Minibinder variants against the HflD homolog of Cellvibrio japonicus

Target, the high frequency lysogenization protein HflD homolog: MSKNWQDITLALAGIFQATHLVDQVARTGHLPPDAFKCSIESLLDLNPPDTLAVYGGDAANLRTGLEIMRELLRPSSSKYRETLRYGLGVLHLQKKLAGRRDMLGVIGSRIDQAAQQAETFGSTHDNVIANLGGLYSETISTFRYRIQVNGEYQYLQQTRIANQIRALLLAAIRSAMLWRQVGGNRWQLLFYRKQISWQVEDLLRRM

Starting minibinder, 79 residues: MDEGNKFAVRLFLENFGIDPEDVKKMNFEEFIRLGREGAKRFKEENPEKEELTLFLEDFIEDLEKSPLREEWLERLKEV

Computed backbone of the complex, before any changes:
Amino acid sequence: MSKNWQDITLALAGIFQATHLVDQVARTGHLPPDAFKCSIESLLDLNPPDTLAVYGGDAANLRTGLEIMRELLRPSSSKYRETLRYGLGVLHLQKKLAGRRDMLGVIGSRIDQAAQQAETFGSTHDNVIANLGGLYSETISTFRYRIQVNGEYQYLQQTRIANQIRALLLAAIRSAMLWRQVGGNRWQLLFYRKQISWQVEDLLRRM
Amino acid sequence: MDEGNKFAVRLFLENFGIDPEDVKKMNFEEFIRLGREGAKRFKEENPEKEELTLFLEDFIEDLEKSPLREEWLERLKEV
């Protein structure tokens, strides 16, 4: 169950890539297109053949998440504090969502609809992102705990950016669901940091 | 357990207010009780760090339910 360190590391990278993009767009209004596309498409793939397929079959698509994990695993780093905070919130929301079979059903149905939209318009088209943002608001945002996203008002007030943030948080939660499915757990983040770090470096080296 | 993992574990125990030397003397039930008390104290002292509080609470809950809980407690004693 816990021997699949590469899959665990890929799912964690998916979490931190998506939460980093939340922090970036909230503060700068900008999303790098390739990383954004990877994170959104990971949410739309409900029945992948393997973990890497969730992320387009190429670990390079998770470079941003892997580089953030490299830094977060360092003992002395103070970088990416908001990304870490959002990631911890995502882990909690995943735990809450896993206990709600009704909500999982709603999300699965709406993701299928969004995937069909994406075939026509492209996965990051504003209509697809707005559909996913609405889904987040109708489901995840009903939990008592809600991730407070900090950033610049000039960006946060824009509906398009708010929907990008919500869609990315949903993608992060999907990666957290995958993390649990492949044997990830919270105590590994304390006791197996070296094993995760080795996988991060190995994946980055192969790029 | 390597030095990087030991450092992270010591920092984690400090967030619960648990002296690493005391961990060496306690059984699983004592650790869970102290972990819950520590998470409650952390929440009271650090209301602005909600996500870390949730992580601490979720960690203790997950550990209590874990089929490998005694094995994990033994690793904590290595710090």

The site on the target is mostly helical. L88, L91, W187, L189, L190 and F191 form a hydrophobic surface, accompanied by H92, the loop residue Y145 and the basic residues R85, K95, R180, R186, R193 and K194. Helix 4 of the starting binder lays F55 and F59 on that surface and pairs E51, D58, E61 and D62 with positive charges. Binder helices 1 and 5 meet the target around its F191.

Every verdict on binding comes from a prediction, and the structures too are computed rather than measured. Each trial mutates the parent sequence, meaning the best binder so far, and is compared with it.

Trial 1 makes N5L/F7S/E51M/F59Y, which leaves predicted binding about the same. Binder M51 gives up a salt bridge to target R85 and a hydrogen bond to Y145, but gains contact with L88 and G89. Binder L5 trades a hydrogen bond for nonpolar contact with target F191, binder Y59 bonds to the backbone of target R186, and binder position 7 stays off the interface. Gains and losses may cancel. The parent sequence is kept.

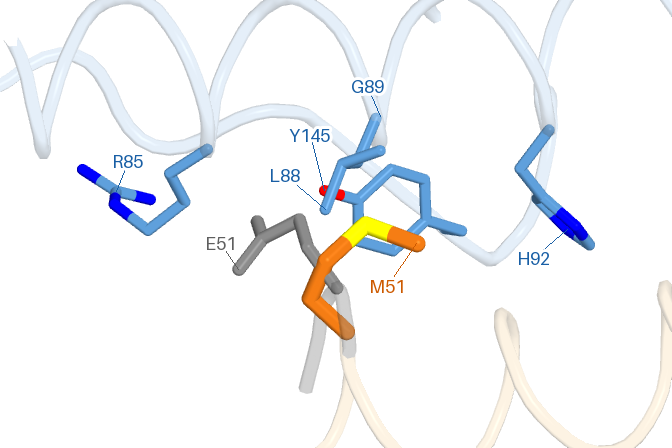
E51M beside target R85, L88, G89 and Y145, with the old side chain gray, the new one orange and target residues blue. These views use one predicted model apiece and draw its polar contacts as dashes; the discussion ignores those that don't recur across predictions.

For E51K, in trial 2, predicted affinity is severely compromised. The lysine still hydrogen bonds to target Y145, but it puts a positive charge next to target R85, where the glutamate formed a salt bridge. Turning attraction into repulsion is the likely cause, and binder F55 also loses its hold on target L91 and R186. The mutation is dropped.

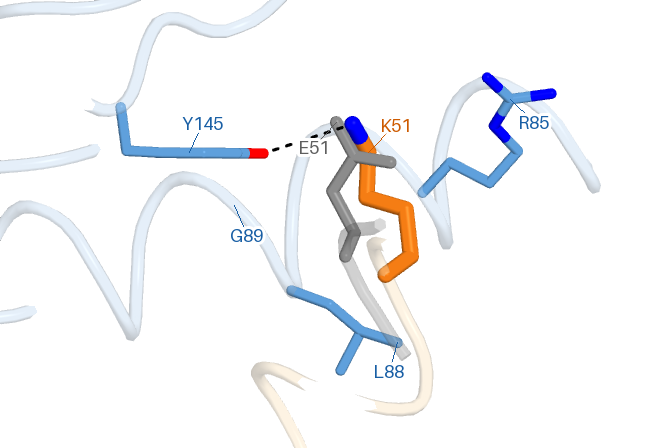
E51K with target R85, L88 and Y145.

Trial 3 assesses F12G, and the variant is predicted to bind less strongly than the parent sequence. Binder F12 rests against target L190, whereas glycine has no side chain to reach it. The loss probably reflects that missing hydrophobic cover, and perhaps glycine's tendency to loosen a helix. The binder keeps F12.

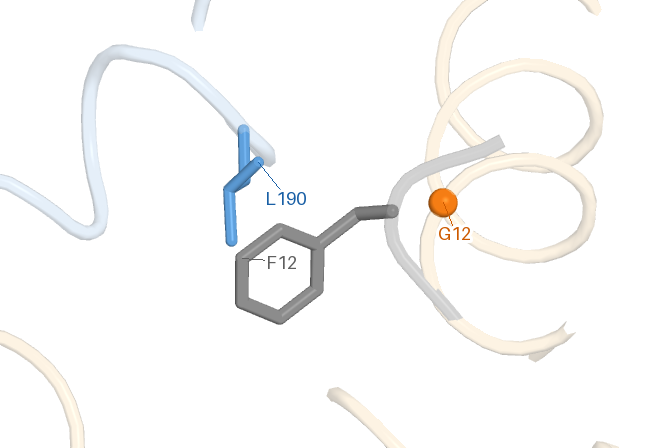
F12G with target L190.

Following N5S in trial 4, the target is expected to be bound better than by the parent sequence. The asparagine hydrogen bonded to the backbone of target F191; the serine nestles against F191 and bonds to the backbone of R193. A short polar side chain seems to suit this close approach, even though binder D2 loses its salt bridge to target K194. N5S is carried forward.

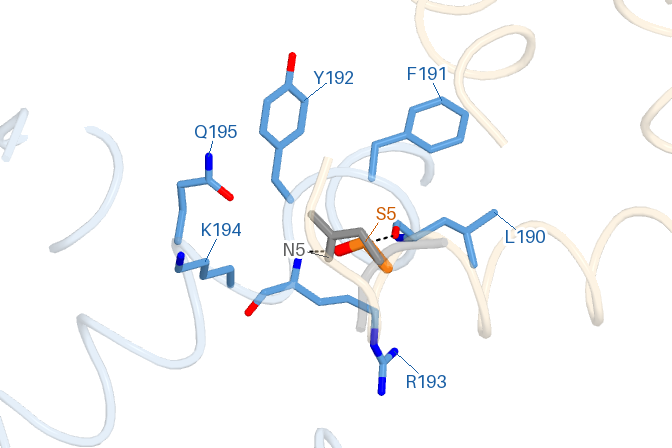
N5S alongside the target stretch from L190 to Q195.

Against the new parent sequence, A8Q/E50F/L54Y/F55E in trial 5 loses on predicted binding. Binder F55 lay among target L88, L91, R186 and L189; the glutamate forms a salt bridge with R186 but leaves L91 and L189. Binder F50 only grazes target Y145, Y54 keeps the leucine's partners, and Q8 bonds to the backbone of target P75. A charge among leucines is a plausible cost, though it is not tested alone. None of these is kept.

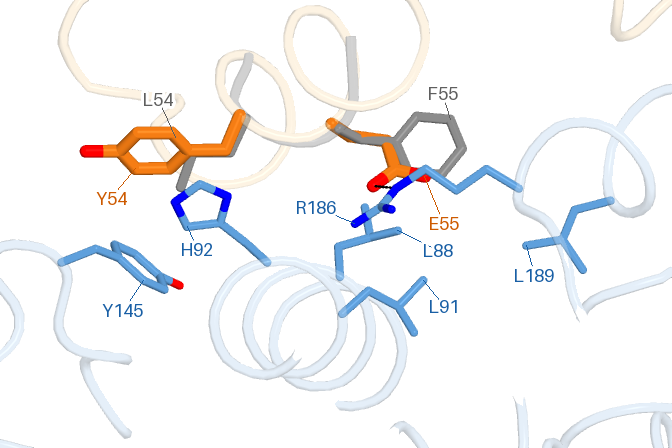
F55E and L54Y with target L88, L91, H92, Y145, R186 and L189.

In trial 6, S5I/F12I/E51W makes the binder hold the target less well in the prediction. Binder I5 lacks the serine's backbone hydrogen bond and only brushes target L190 and F191. Binder W51 leans on target R85 and L88 without the salt bridge or the bond to Y145, while binder I12 still reaches target L190. The lost polar contacts probably matter, and the parent sequence stands.

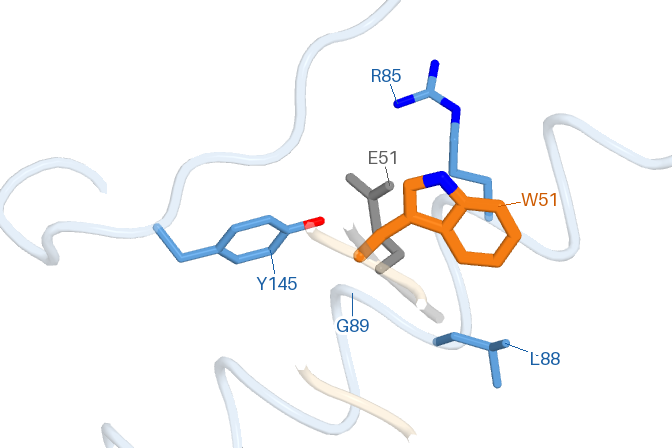
E51W with target R85, L88 and Y145.

Predicted affinity for F59S/D62E/R75K, trial 7, is improved. Binder E62, longer than the aspartate, exchanges a salt bridge with target K95 for one with R180, retains R186, bonds to its backbone and touches N185 and W187. Binder D58 picks up the pairing with target K95. Binder S59 covers less surface than phenylalanine but makes a backbone hydrogen bond with target W187, and binder K75 stays against target F191 and Y192, minus a hydrogen bond. The richer polar network may explain the gain, though no mutation can be credited alone. All three are carried forward.

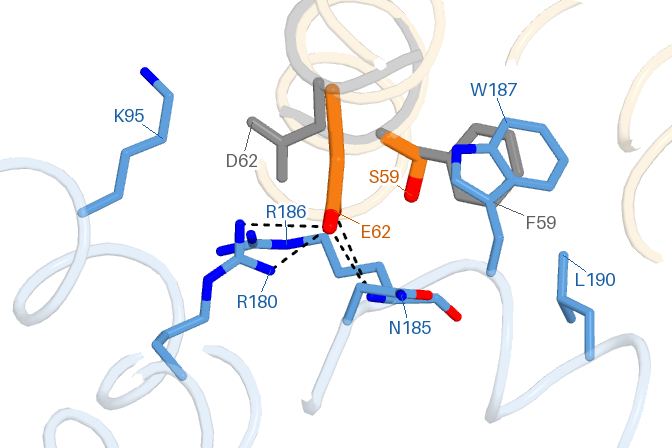
D62E and F59S with target K95, R180, N185, R186 and W187.

Trial 8 assesses A8Y/F55L/L68Y, a variant computed to bind less strongly than the parent sequence. Binder Y8 gains hydrogen bonds to the backbone of target R74 and P75, but binder S5 loses its bonds to target F191 and R193, perhaps because the tyrosine displaces helix 1. Binder L55 falls short of target L91 and L189, and binder position 68 has no lasting contact either way. The set is dropped.

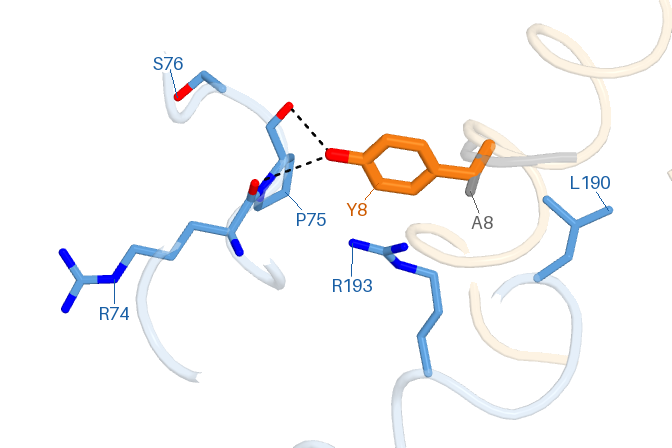
A8Y with target R74, P75 and R193.

Following G4M in trial 9, the target is expected to be bound about as well as by the parent sequence. Methionine lies along target R193, which glycine hardly reached. Contact with a flexible, charged side chain may simply be worth little. The binder keeps G4.

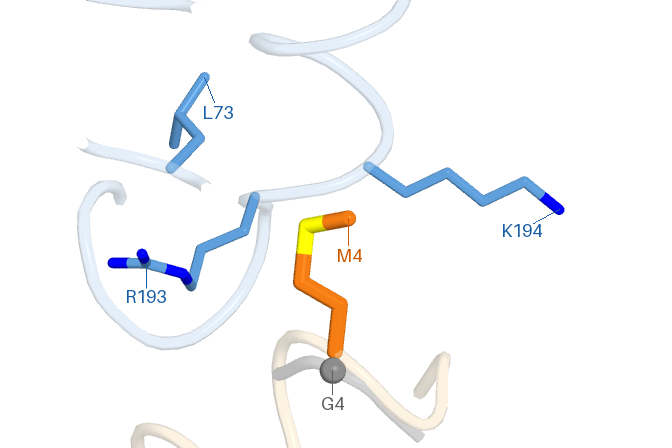
G4M with target L73, R193 and K194.

Against the parent sequence, G4M/E50L/L76V in trial 10 roughly ties on predicted binding. Binder M4 again meets target R193, L50 takes over the glutamate's contact with target Y145, and V76 touches target W187 and F191 as the leucine did. These binder positions appear tolerant of such swaps, and nothing is carried forward.

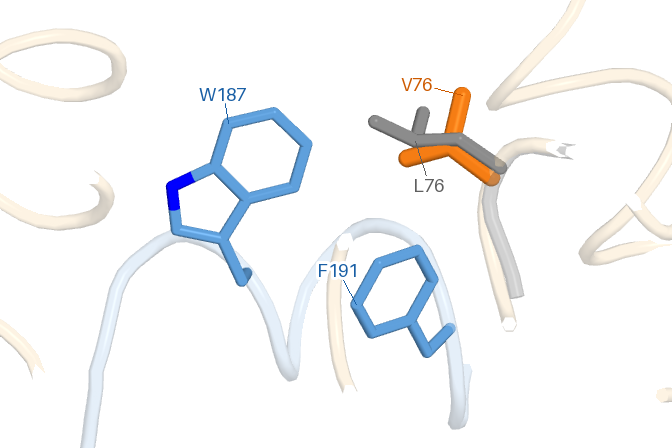
L76V with target W187 and F191.

In trial 11, D2V/E62Y/W72M makes predicted binding far worse. Binder Y62 remains against target N185 and W187 but forfeits the salt bridges to R180 and R186 and the backbone hydrogen bond. Binder M72 no longer reaches target N185, while binder V2 still touches target K194. Binder M1 and S5 also slip off target F191. Removing the acid from between the arginines is a likely contributor. The parent sequence is unchanged.

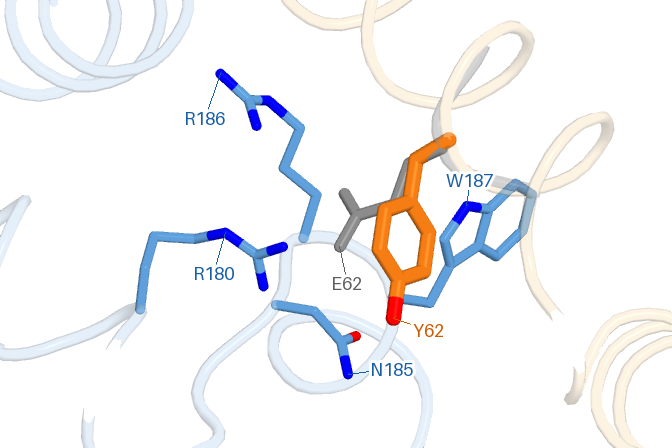
E62Y with target R180, N185, R186 and W187.

For G4M/E50L/L63F/L76V, trial 12, predicted affinity is essentially unaltered. Binder F63 replaces leucine against target W187, a residue that binder F31 now touches and binder E62 and V76 leave. Binder M4 extends to target R193 and S197, and binder L50 stays by target Y145. The packing seems to be redistributed without net benefit, so the set is not adopted.

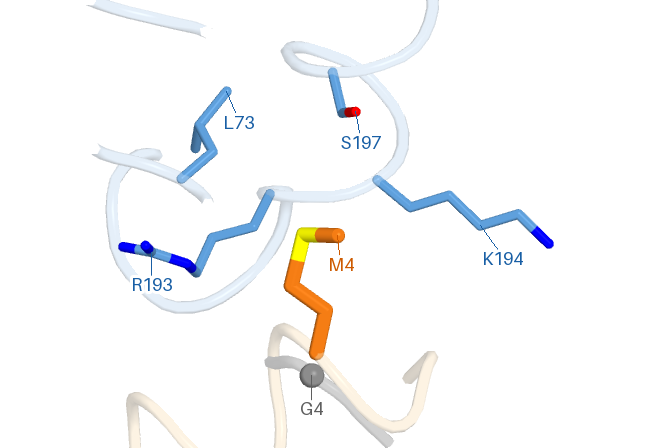
G4M with target L73, R193, K194 and S197.

Trial 13 assesses S59L/E61D/R69K/K75R, and the variant is modelled to bind about as strongly as the parent sequence. Binder L59 adds contact with target R186 and L190 and keeps the backbone bond to W187, although binder F12 and E62 lose touch with that tryptophan. Binder D61 and R75 preserve their positions' charges and partners, and K69 has no stable partner on the target. Extra hydrophobic bulk at position 59 appears unnecessary. The parent sequence stays.

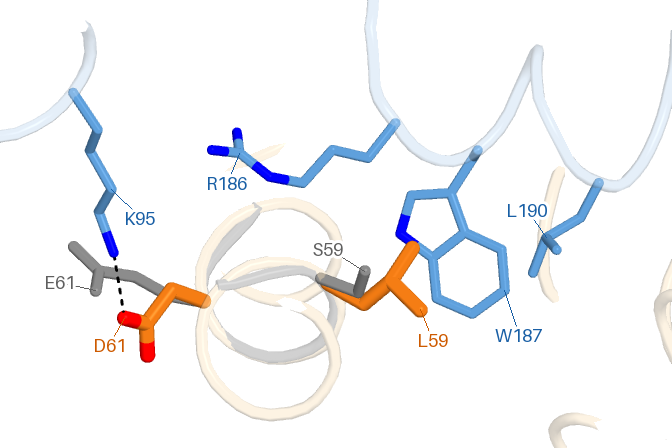
S59L and E61D with target K95, R186, W187 and L190.

Following F7R/E61D/L63F/L76V in trial 14, the target is expected to be bound slightly better than by the parent sequence. Binder D61 keeps the salt bridge to target K95, F63 sits against target W187, and V76 retains target F191 but not W187. Binder R7 makes no lasting contact, where phenylalanine skimmed target P75. The contacts do not explain this small gain. All four mutations are carried forward.

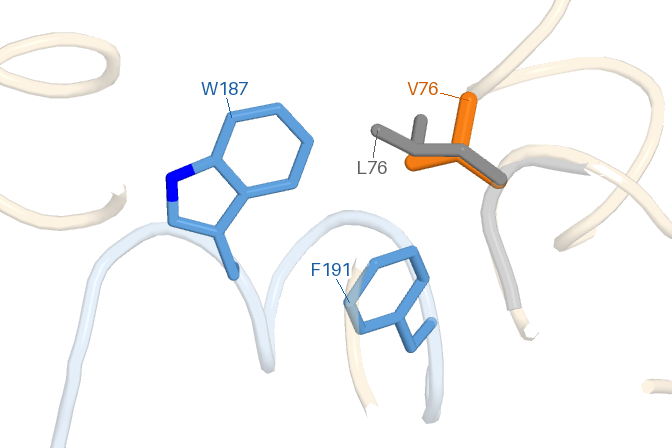
L76V next to target W187 and F191.

Against that parent sequence, V9W/E51Y/E62Q/W72S in trial 15 loses heavily on predicted binding. Binder Q62 keeps the hydrogen bond to the backbone of target R186 but, being neutral, cannot form salt bridges with R180 and R186. Binder Y51 likewise gives up the bridge to target R85, and binder S72 abandons target N185, W187 and F191. Binder W9 gains contact with target W187, apparently too little to offset the lost charge pairing and aromatic packing. The set is dropped.

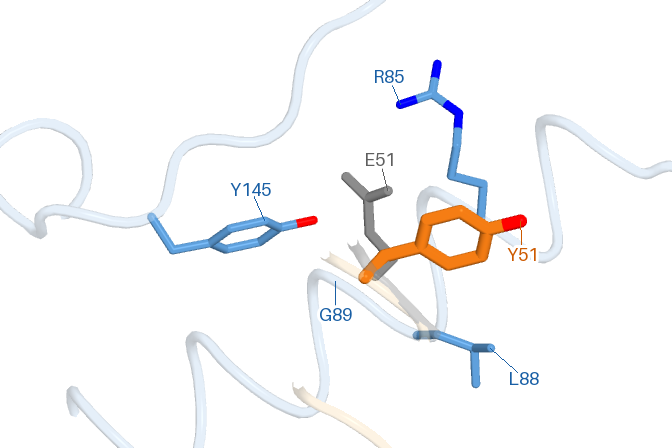
E51Y with target R85, L88 and Y145.

In trial 16, S5Y/A8S/F55I makes the binder a weaker predicted partner for the target. Binder Y5 touches target L190 and F191 but makes none of the serine's hydrogen bonds to the backbone of L190, F191 and R193. Binder S8 scarcely reaches target R193, and binder I55 holds only target L88. Both helices 1 and 4 seem to fit less closely, and the parent sequence is kept.

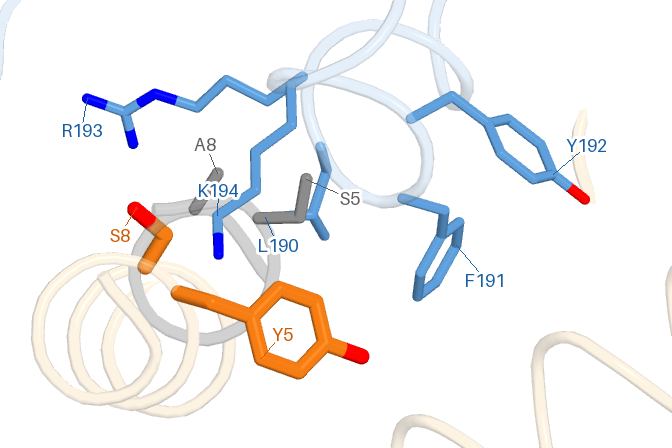
S5Y and A8S with target L190, F191 and R193.

Predicted affinity for D2Y/S5Y/E51W/D58E, trial 17, is severely compromised. Binder Y5 moves over to target R193, K194 and S197, bonding to S197 in place of the backbone, while binder M1 and V9 leave target F191. Binder W51 loses the salt bridge to target R85, and E58 the one to target K95; binder Y2 stays against target K194. A shifted helix 1 and weaker charge pairing probably add up. None is kept.

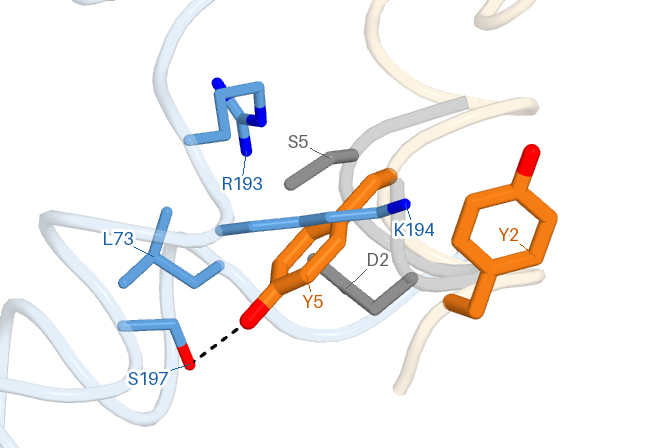
S5Y and D2Y with target R193, K194 and S197, the old binder laid onto the new pose.

The best design overall is that of trial 14, which carries N5S/F7R/F59S/E61D/D62E/L63F/R75K/L76V. It is predicted to bind far better than the start, and its interface is modelled with confidence.

Its sequence: MDEGSKRAVRLFLENFGIDPEDVKKMNFEEFIRLGREGAKRFKEENPEKEELTLFLEDSIDEFEKSPLREEWLEKVKEV

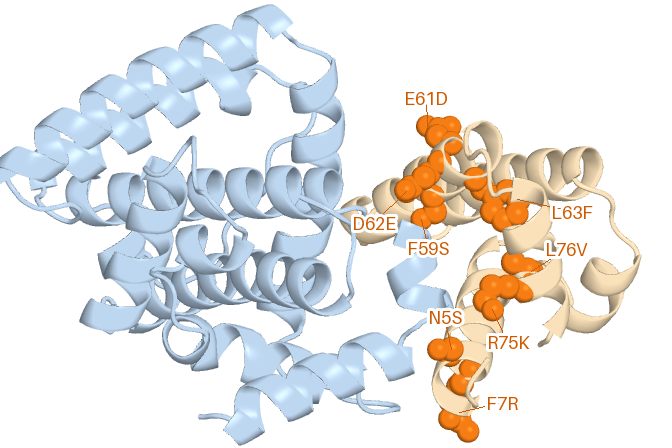
The whole final complex, with the target pale blue, the binder pale orange and side chains that differ from the start as orange spheres.

The predictions favor a binder that answers the target's basic residues with acids along helix 4: E51 for target R85, D58 for target K95 and R186, either acid at position 61 for target K95, and E62 for target R180 and R186. On helix 1 they favor a small hydrogen-bonding residue, serine, at position 5, close to the target backbone from L190 to R193. They also favor aromatic cover for the hydrophobic surface, with binder F12 on target W187 and L190, binder F55 among target L88, L91 and L189, and binder W72 on target W187 and F191. Single mutations support the choices at positions 5, 12 and 51; the others are inferred from combined mutations and contacts. Binder positions 4, 50, 59 and 76 accept some variation.

The predictions argue most directly against a positive charge at binder position 51 and glycine at 12. They also disfavor variants with a neutral residue at 62, an aromatic at 51, isoleucine or tyrosine in place of S5, or a smaller side chain in place of F55 or W72.